# Side-chain changes in a minibinder against a ricin B lectin domain-containing protein

The target is a ricin B lectin domain-containing protein from Actinomycetes.

Target sequence: MPPIPVKPGVYRFYAHIIGPPALITAREHAVEHGLPVNTDRPLYPPILQEWAIQPAEPVPGAPYVISLADDFDEDASTNPGLVVTDQKLWANNVNRDQWTKWTFAPGIGGLQIIDEKDQLALKAGHFGQQIELVTPHKADFHQIWTLDFLRPIDG

Starting binder sequence: SIEYFLEQFEKLDLKDLVEEIKKKGVSLSTVKKATRNIFKVMGAEEELSPEEFEELVELAFEEIKEALQ

Predicted starting complex, target first:
């Protein structure tokens, strides 16, 4: 399944479920596997809902890594990246080469965000629920995301 | 170029997506909006003039419309 090439940048990710938009959102407190990453409403300020997408390697066709965007934090080494553990979504400060690798596929009305290794898709839950990985299904609106480009990645 | 982005679009395995569009009765306006968003995510809007970008979206949308018939 050929992936969609994505322009590197800072994005927010939201699902168009029934009701308000559901955003991919990091929690503020780490537990065993890092910060739980949940479905939540838009937050102000949105710093836990803005994500940097970058190629995992500087080669054409490489999958992507995704990390919290913090373009103005002088401690950039503390930007957690998305990882999958037990089919749930976390963000943690492991080395970039240990972050989950992602690809993007077309779905109805948006994009699926696919764990390249396991070929599972991110699925939005209820607000406050941790995002889980599920079998891809192009018509399951809870696994269809809008990637909303916000700005380039600095440096 | 338009050719590059259209080639990337044509490489996508859209057969299953087209069948789901037919089954669910998704509107053509929704399909066109999603097509535009794919090229936006690819960065085509920054690489092409506005006229070229719209031509790209129309060409890809026509391919999807023909596949829906």
């Amino acid at each position: 399944m050929p992936p969609i090439p994505v322009k590197p940048g800072v994005y927010r990710f939201y699902a168009h479920i029934i009701g308000p938009p559901a955003l991919i959102t990091a929690r503020e407190h780490a537990v065993e596997h890092g910060l739980p990453v949940n479905t939540d409403r838009p937050l102000y300020p949105p710093i836990l809902q803005e994500w940097a997408i970058q190629p995992a390697e500087p080669v054409p066709g490489a999958p992507y890594v995704i990390s919290l965007a913090d373009d103005f934090d002088e401690d950039a080494s503390t930007n957690p990246g998305l990882v999958v553990t037990d089919q749930k979504l976390w963000a943690n400060n492991v080395n970039r080469d240990q972050w989950t690798k992602w690809t993007f596929a077309p779905g109805i009305g948006g994009l699926q965000i696919i764990d390249e290794k396991d070929q599972l898709a991110l699925k939005a839950g209820h607000f406050g629920q941790q995002i889980e990985l599920v079998t891809p299904h192009k018509a399951d609106f809870h696994q269809i995301w809008t990637l909303d480009f916000l700005r380039p990645i600095d440096g | 170029s338009i050719e590059y982005f259209l080639e990337q679009f044509e490489k996508l395995d859209l057969k299953d997506l087209v069948e789901e569009i037919k089954k669910k009765g998704v509107s053509l306006s929704t399909v066109k909006k999603a097509t535009r968003n794919i090229f936006k995510v690819m960065g085509a809007e920054e690489e092409l003039s506005p006229e070229e970008f719209e031509e790209l979206v129309e060409l890809a949308f026509e391919e999807i419309k023909e596949a829906l018939q």

Every structure and effect on binding reported here comes from computation, not experiment.

## V41S

In the binder's third helix, V41 rests against target V6, L111 and L147 and forms a backbone hydrogen bond with target K7. The predicted effect of V41S is weaker binding, so the starting design remains the running best. The mutant cannot be placed reliably, perhaps because a hydroxyl suits this hydrophobic patch poorly.

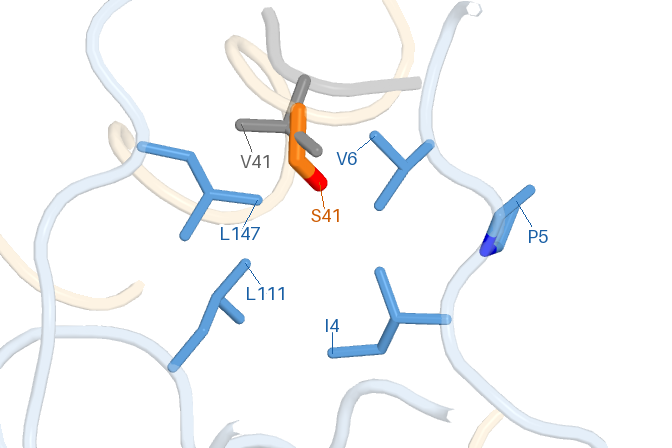
V41S near target I4, P5, V6, L111 and L147, with the old side chain gray, the new one orange and the target blue. Here and below, any dashes link polar atoms that lie close in one sampled model; the text follows the consensus of the predictions, so the two can differ.

## L17M and M42H

Binder L17, in the second helix, contacts target G107, I108 and K138, while M42, in the third, meets target I4 and P5. Put simply, the two changes are predicted to loosen binding greatly, and both are discarded. No dependable pose emerges. Flexible methionine or polar histidine could each disturb hydrophobic packing.

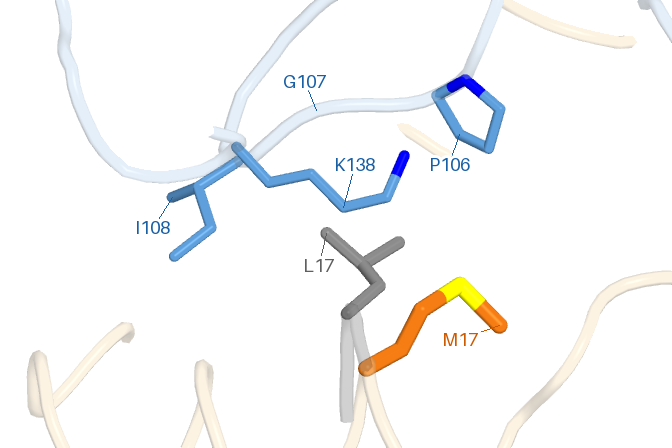
L17M, overlaid on the earlier pose, with target P106, G107, I108 and K138.

## D13Y

Binder loop residue D13 only grazes target P2. The expectation is that D13Y weakens binding greatly, and it is not kept. With no trustworthy pose, the contacts cannot explain so large a loss.

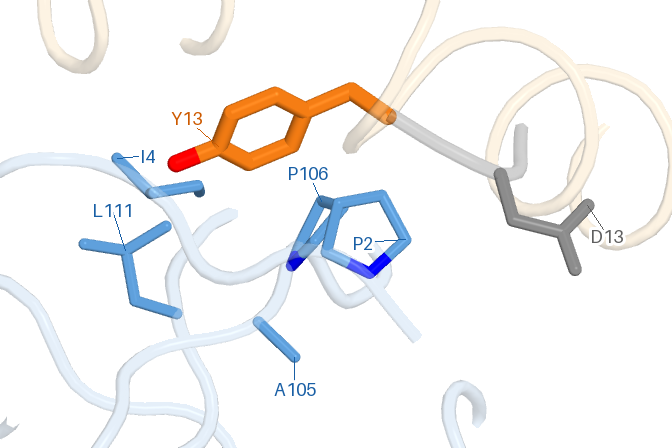
D13Y, overlaid on the earlier pose, with target P2, I4, A105, P106 and L111.

## K24E and V41A

Binder K24, in the second helix, touches target A139, and V41 occupies the target's V6, L111 and L147 patch. Against the running best, this mutant's computed binding is better, and both changes are carried forward.

E24 adds target I108, while A41 keeps the backbone bond but gives up valine's packing. Binder E20 now reaches target K138, binder T30 meets target I108, and binder N37 hydrogen-bonds to the backbone of target G109. Alanine may let the helix settle without introducing serine's polarity, and glutamate may suit the nearby positive K138, but their contributions cannot be separated.

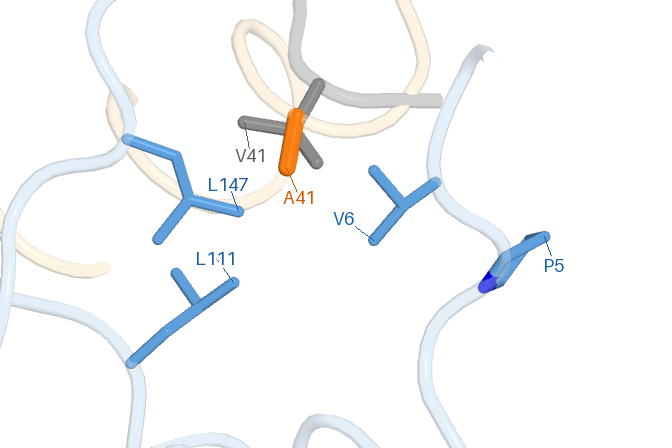
V41A with target P5, V6, L111 and L147.

## K11T and A41S

Binder K11, in the first helix, brushes target P2, and A41 bonds to the backbone of target K7. Incorporating both changes is predicted to reduce affinity sharply, so neither is kept. The pose is uncertain. Serine again accompanies a loss, suggesting that position 41 disfavors polarity, though threonine may contribute.

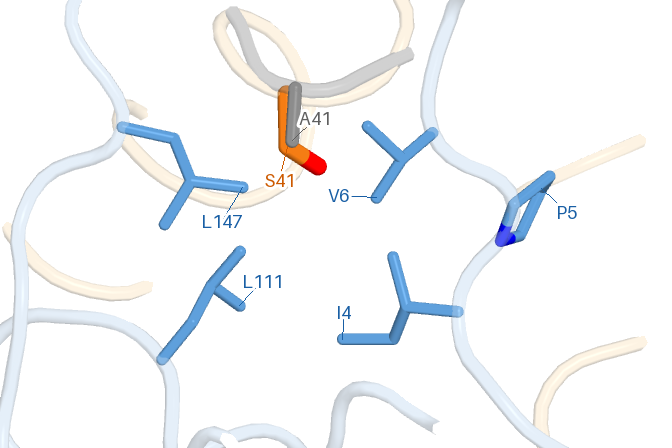
A41S with target I4, P5, V6, L111 and L147.

## K33D and A41V

Binder K33, in the third helix, lightly touches target H16 and G109, while A41 holds its backbone bond to target K7. The modelled effect of these changes is weaker binding, and the running best stands.

D33 makes no lasting contact. V41 keeps the bond and regains target L111 and L147, but binder T30 leaves target I108, and binder N37 loses target G109 and G110. Valine's bulk may displace the helix, although aspartate could share responsibility.

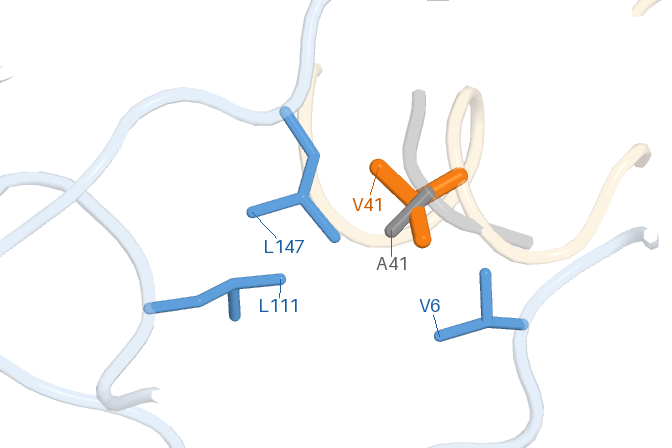
A41V with target V6, L111 and L147.

## L12G

Binder loop residue L12 lies against target I4. In short, L12G is predicted to make the binder hold far less tightly, and it is dropped. No reliable pose is found; glycine probably removes a hydrophobic anchor and may also loosen the loop.

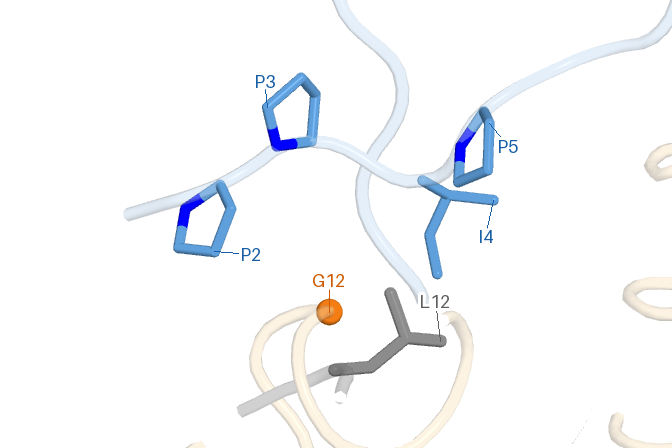
L12G with target P2, P3, I4 and P5.

## D16E and S27K

Binder D16, in the second helix, contacts target K138, whereas loop residue S27 has no consistent partner. The pair is expected to strengthen binding and joins the running best.

E16 still meets K138, K27 finds no steady partner, and binder E20 loses target I108. The contacts do not explain the gain, though the longer glutamate might approach the lysine's charge more comfortably.

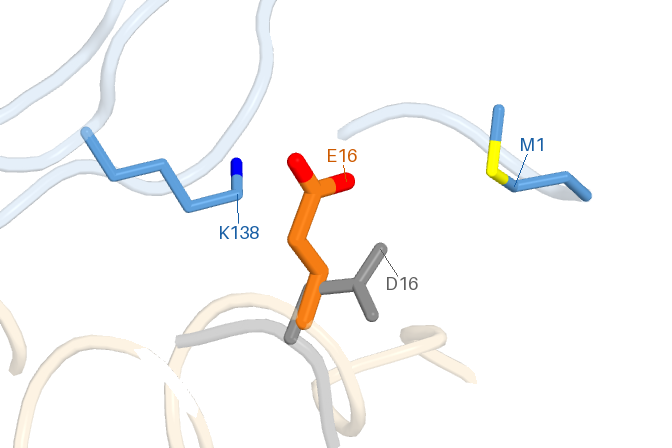
D16E with target M1 and K138.

## L12K and A34L

Binder L12 touches target I4, and A34, in the third helix, sits against target G109. Compared with the running best, the mutant's predicted binding is far worse, and it is set aside. Its placement is unresolved. Lysine may spoil a hydrophobic contact, leucine may crowd the target's backbone, or both.

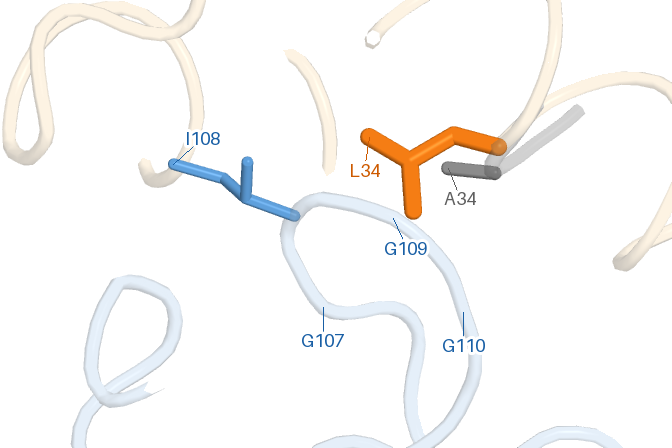
A34L, overlaid on the earlier pose, with target G107, I108, G109 and G110.

## K11R

Binder K11 makes only glancing contact with target P2. Incorporating K11R is predicted to leave affinity about the same, so lysine stays. Arginine likewise skims P2, as might be expected of a charge-preserving change at the interface's edge.

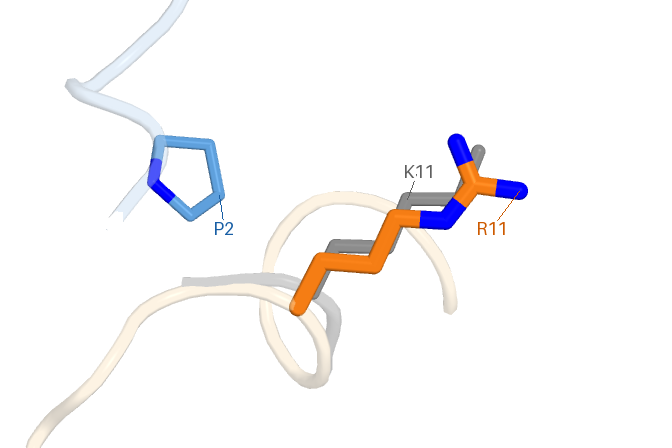
K11R with target P2.

## V26A

V26, in the loop between the binder's second and third helices, leans on target I108. The computed effect of V26A is stronger binding, and it is carried forward. A26 still touches I108, and binder E24 regains contact with that residue. The smaller side chain plausibly lets the isoleucine nestle closer.

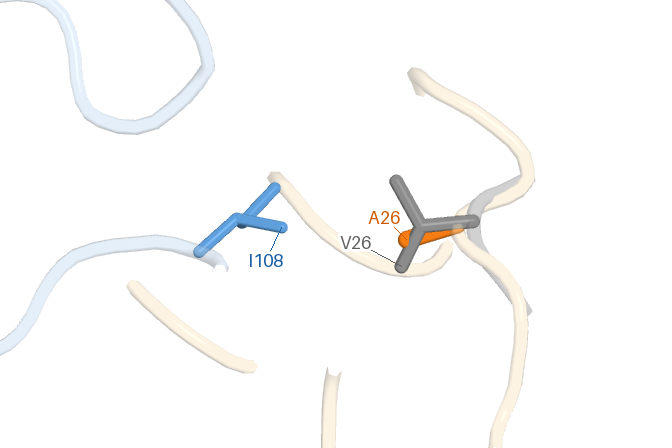
V26A with target I108.

## L17T

In the running best, L17 spans target P106, G107, I108 and K138. Put simply, L17T is predicted to make the binder stick much less tightly, so leucine stays. T17 retains only K138, and binder M42 loses target I4. Threonine appears too short and polar to fill this space.

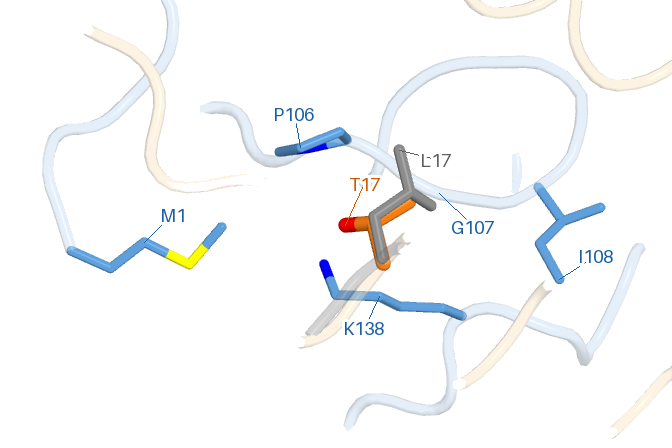
L17T with target M1, P106, G107, I108 and K138.

## E24N and N37E

Binder E24 contacts target I108 and A139. N37, in the binder's third helix, hydrogen-bonds to the target's G109 backbone and to T146, against which it also rests. The expectation is that binding is essentially unchanged, and neither change is adopted.

N24 keeps only A139, E37 touches target G110 and T146 without those bonds, and binder M42 loses target I4. Binder K33 takes over both hydrogen bonds, which may offset the losses.

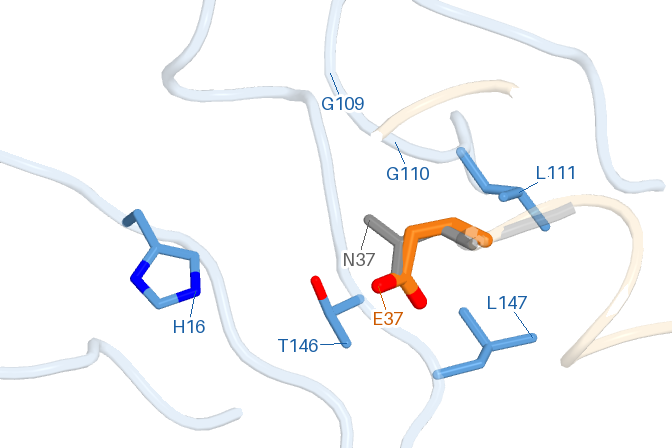
N37E with target H16, G109, G110, L111, T146 and L147.

## K33D

Binder K33 now lies against target H16. Set beside the running best, K33D has roughly equivalent modelled binding and is not retained. D33 merely brushes target G109, so the histidine contact seems dispensable. This also points to valine as the cause of the earlier loss with K33D and A41V, although the background has since changed.

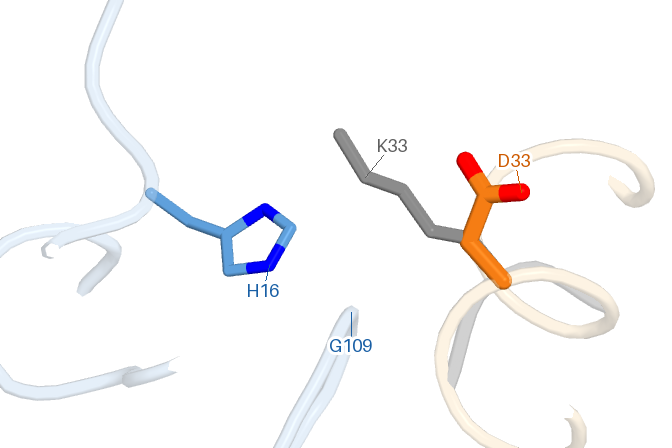
K33D with target H16 and G109.

## E46L

Binder loop residue E46, originally salt-bridged to target K7, now contacts target F149. Incorporating E46L is not expected to alter affinity appreciably, and glutamate stays. L46 touches both K7 and F149, suggesting that this position accommodates charged and hydrophobic side chains alike.

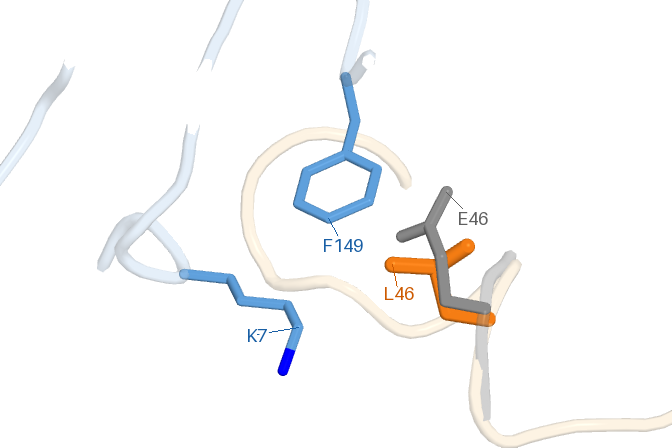
E46L with target K7 and F149.

## L14V and N37I

Binder loop residue L14 meets target P106, and N37 hydrogen-bonds to target G109 and T146. The predicted effect of the pair is much weaker binding, and it is discarded.

V14 loses steady contact, and I37 lies against target G110, L111 and T146 without hydrogen bonds, although binder E46 recovers its salt bridge to target K7. Shorter reach at position 14 and lost polar bonds at 37 could each account for the decline.

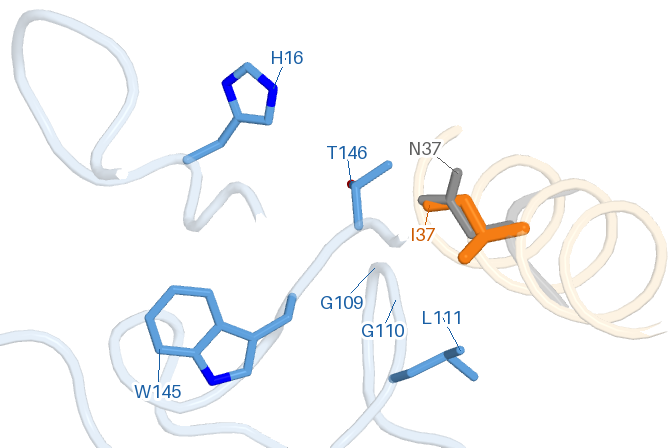
N37I with target H16, G109, G110, L111, W145 and T146.

## The design with D16E, K24E, V26A, S27K and V41A

The best design overall carries these five changes. Its interface is modelled with confidence, and its predicted binding is far better than that of the start.

Final sequence: SIEYFLEQFEKLDLKELVEEIKKEGAKLSTVKKATRNIFKAMGAEEELSPEEFEELVELAFEEIKEALQ

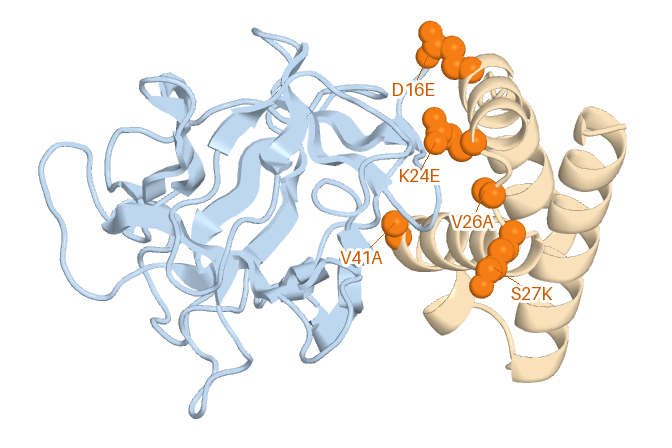
The final complex, with the target pale blue, the binder pale orange and side chains that differ from the start as orange spheres.

The predictions favor hydrophobic coverage of the target's loops: binder L12, I38 and M42 on target I4, binder L14 on target P106, and binder L17 across target P106 to I108. The evidence is clearest for the leucines at 12 and 17, where single changes to glycine and threonine, respectively, are very costly.

Elsewhere they favor small nonpolar side chains. Alanine is preferred to valine at binder position 26, beside target I108, and probably at 41, where the backbone bonds to target K7. Alanine at 34 may matter similarly. Glutamates at binder positions 16 and 24, near target K138 and A139, and a hydrogen-bond donor for target G109 and T146, such as binder N37, also appear suitable, though this rests on paired changes.

Binder positions 11, 33 and 46 tolerate the single changes tried. The predictions argue against shortening the anchoring leucines, against tyrosine at 13 and serine at 41, and, less certainly, against added bulk at 34 or a hydrophobic side chain at 37.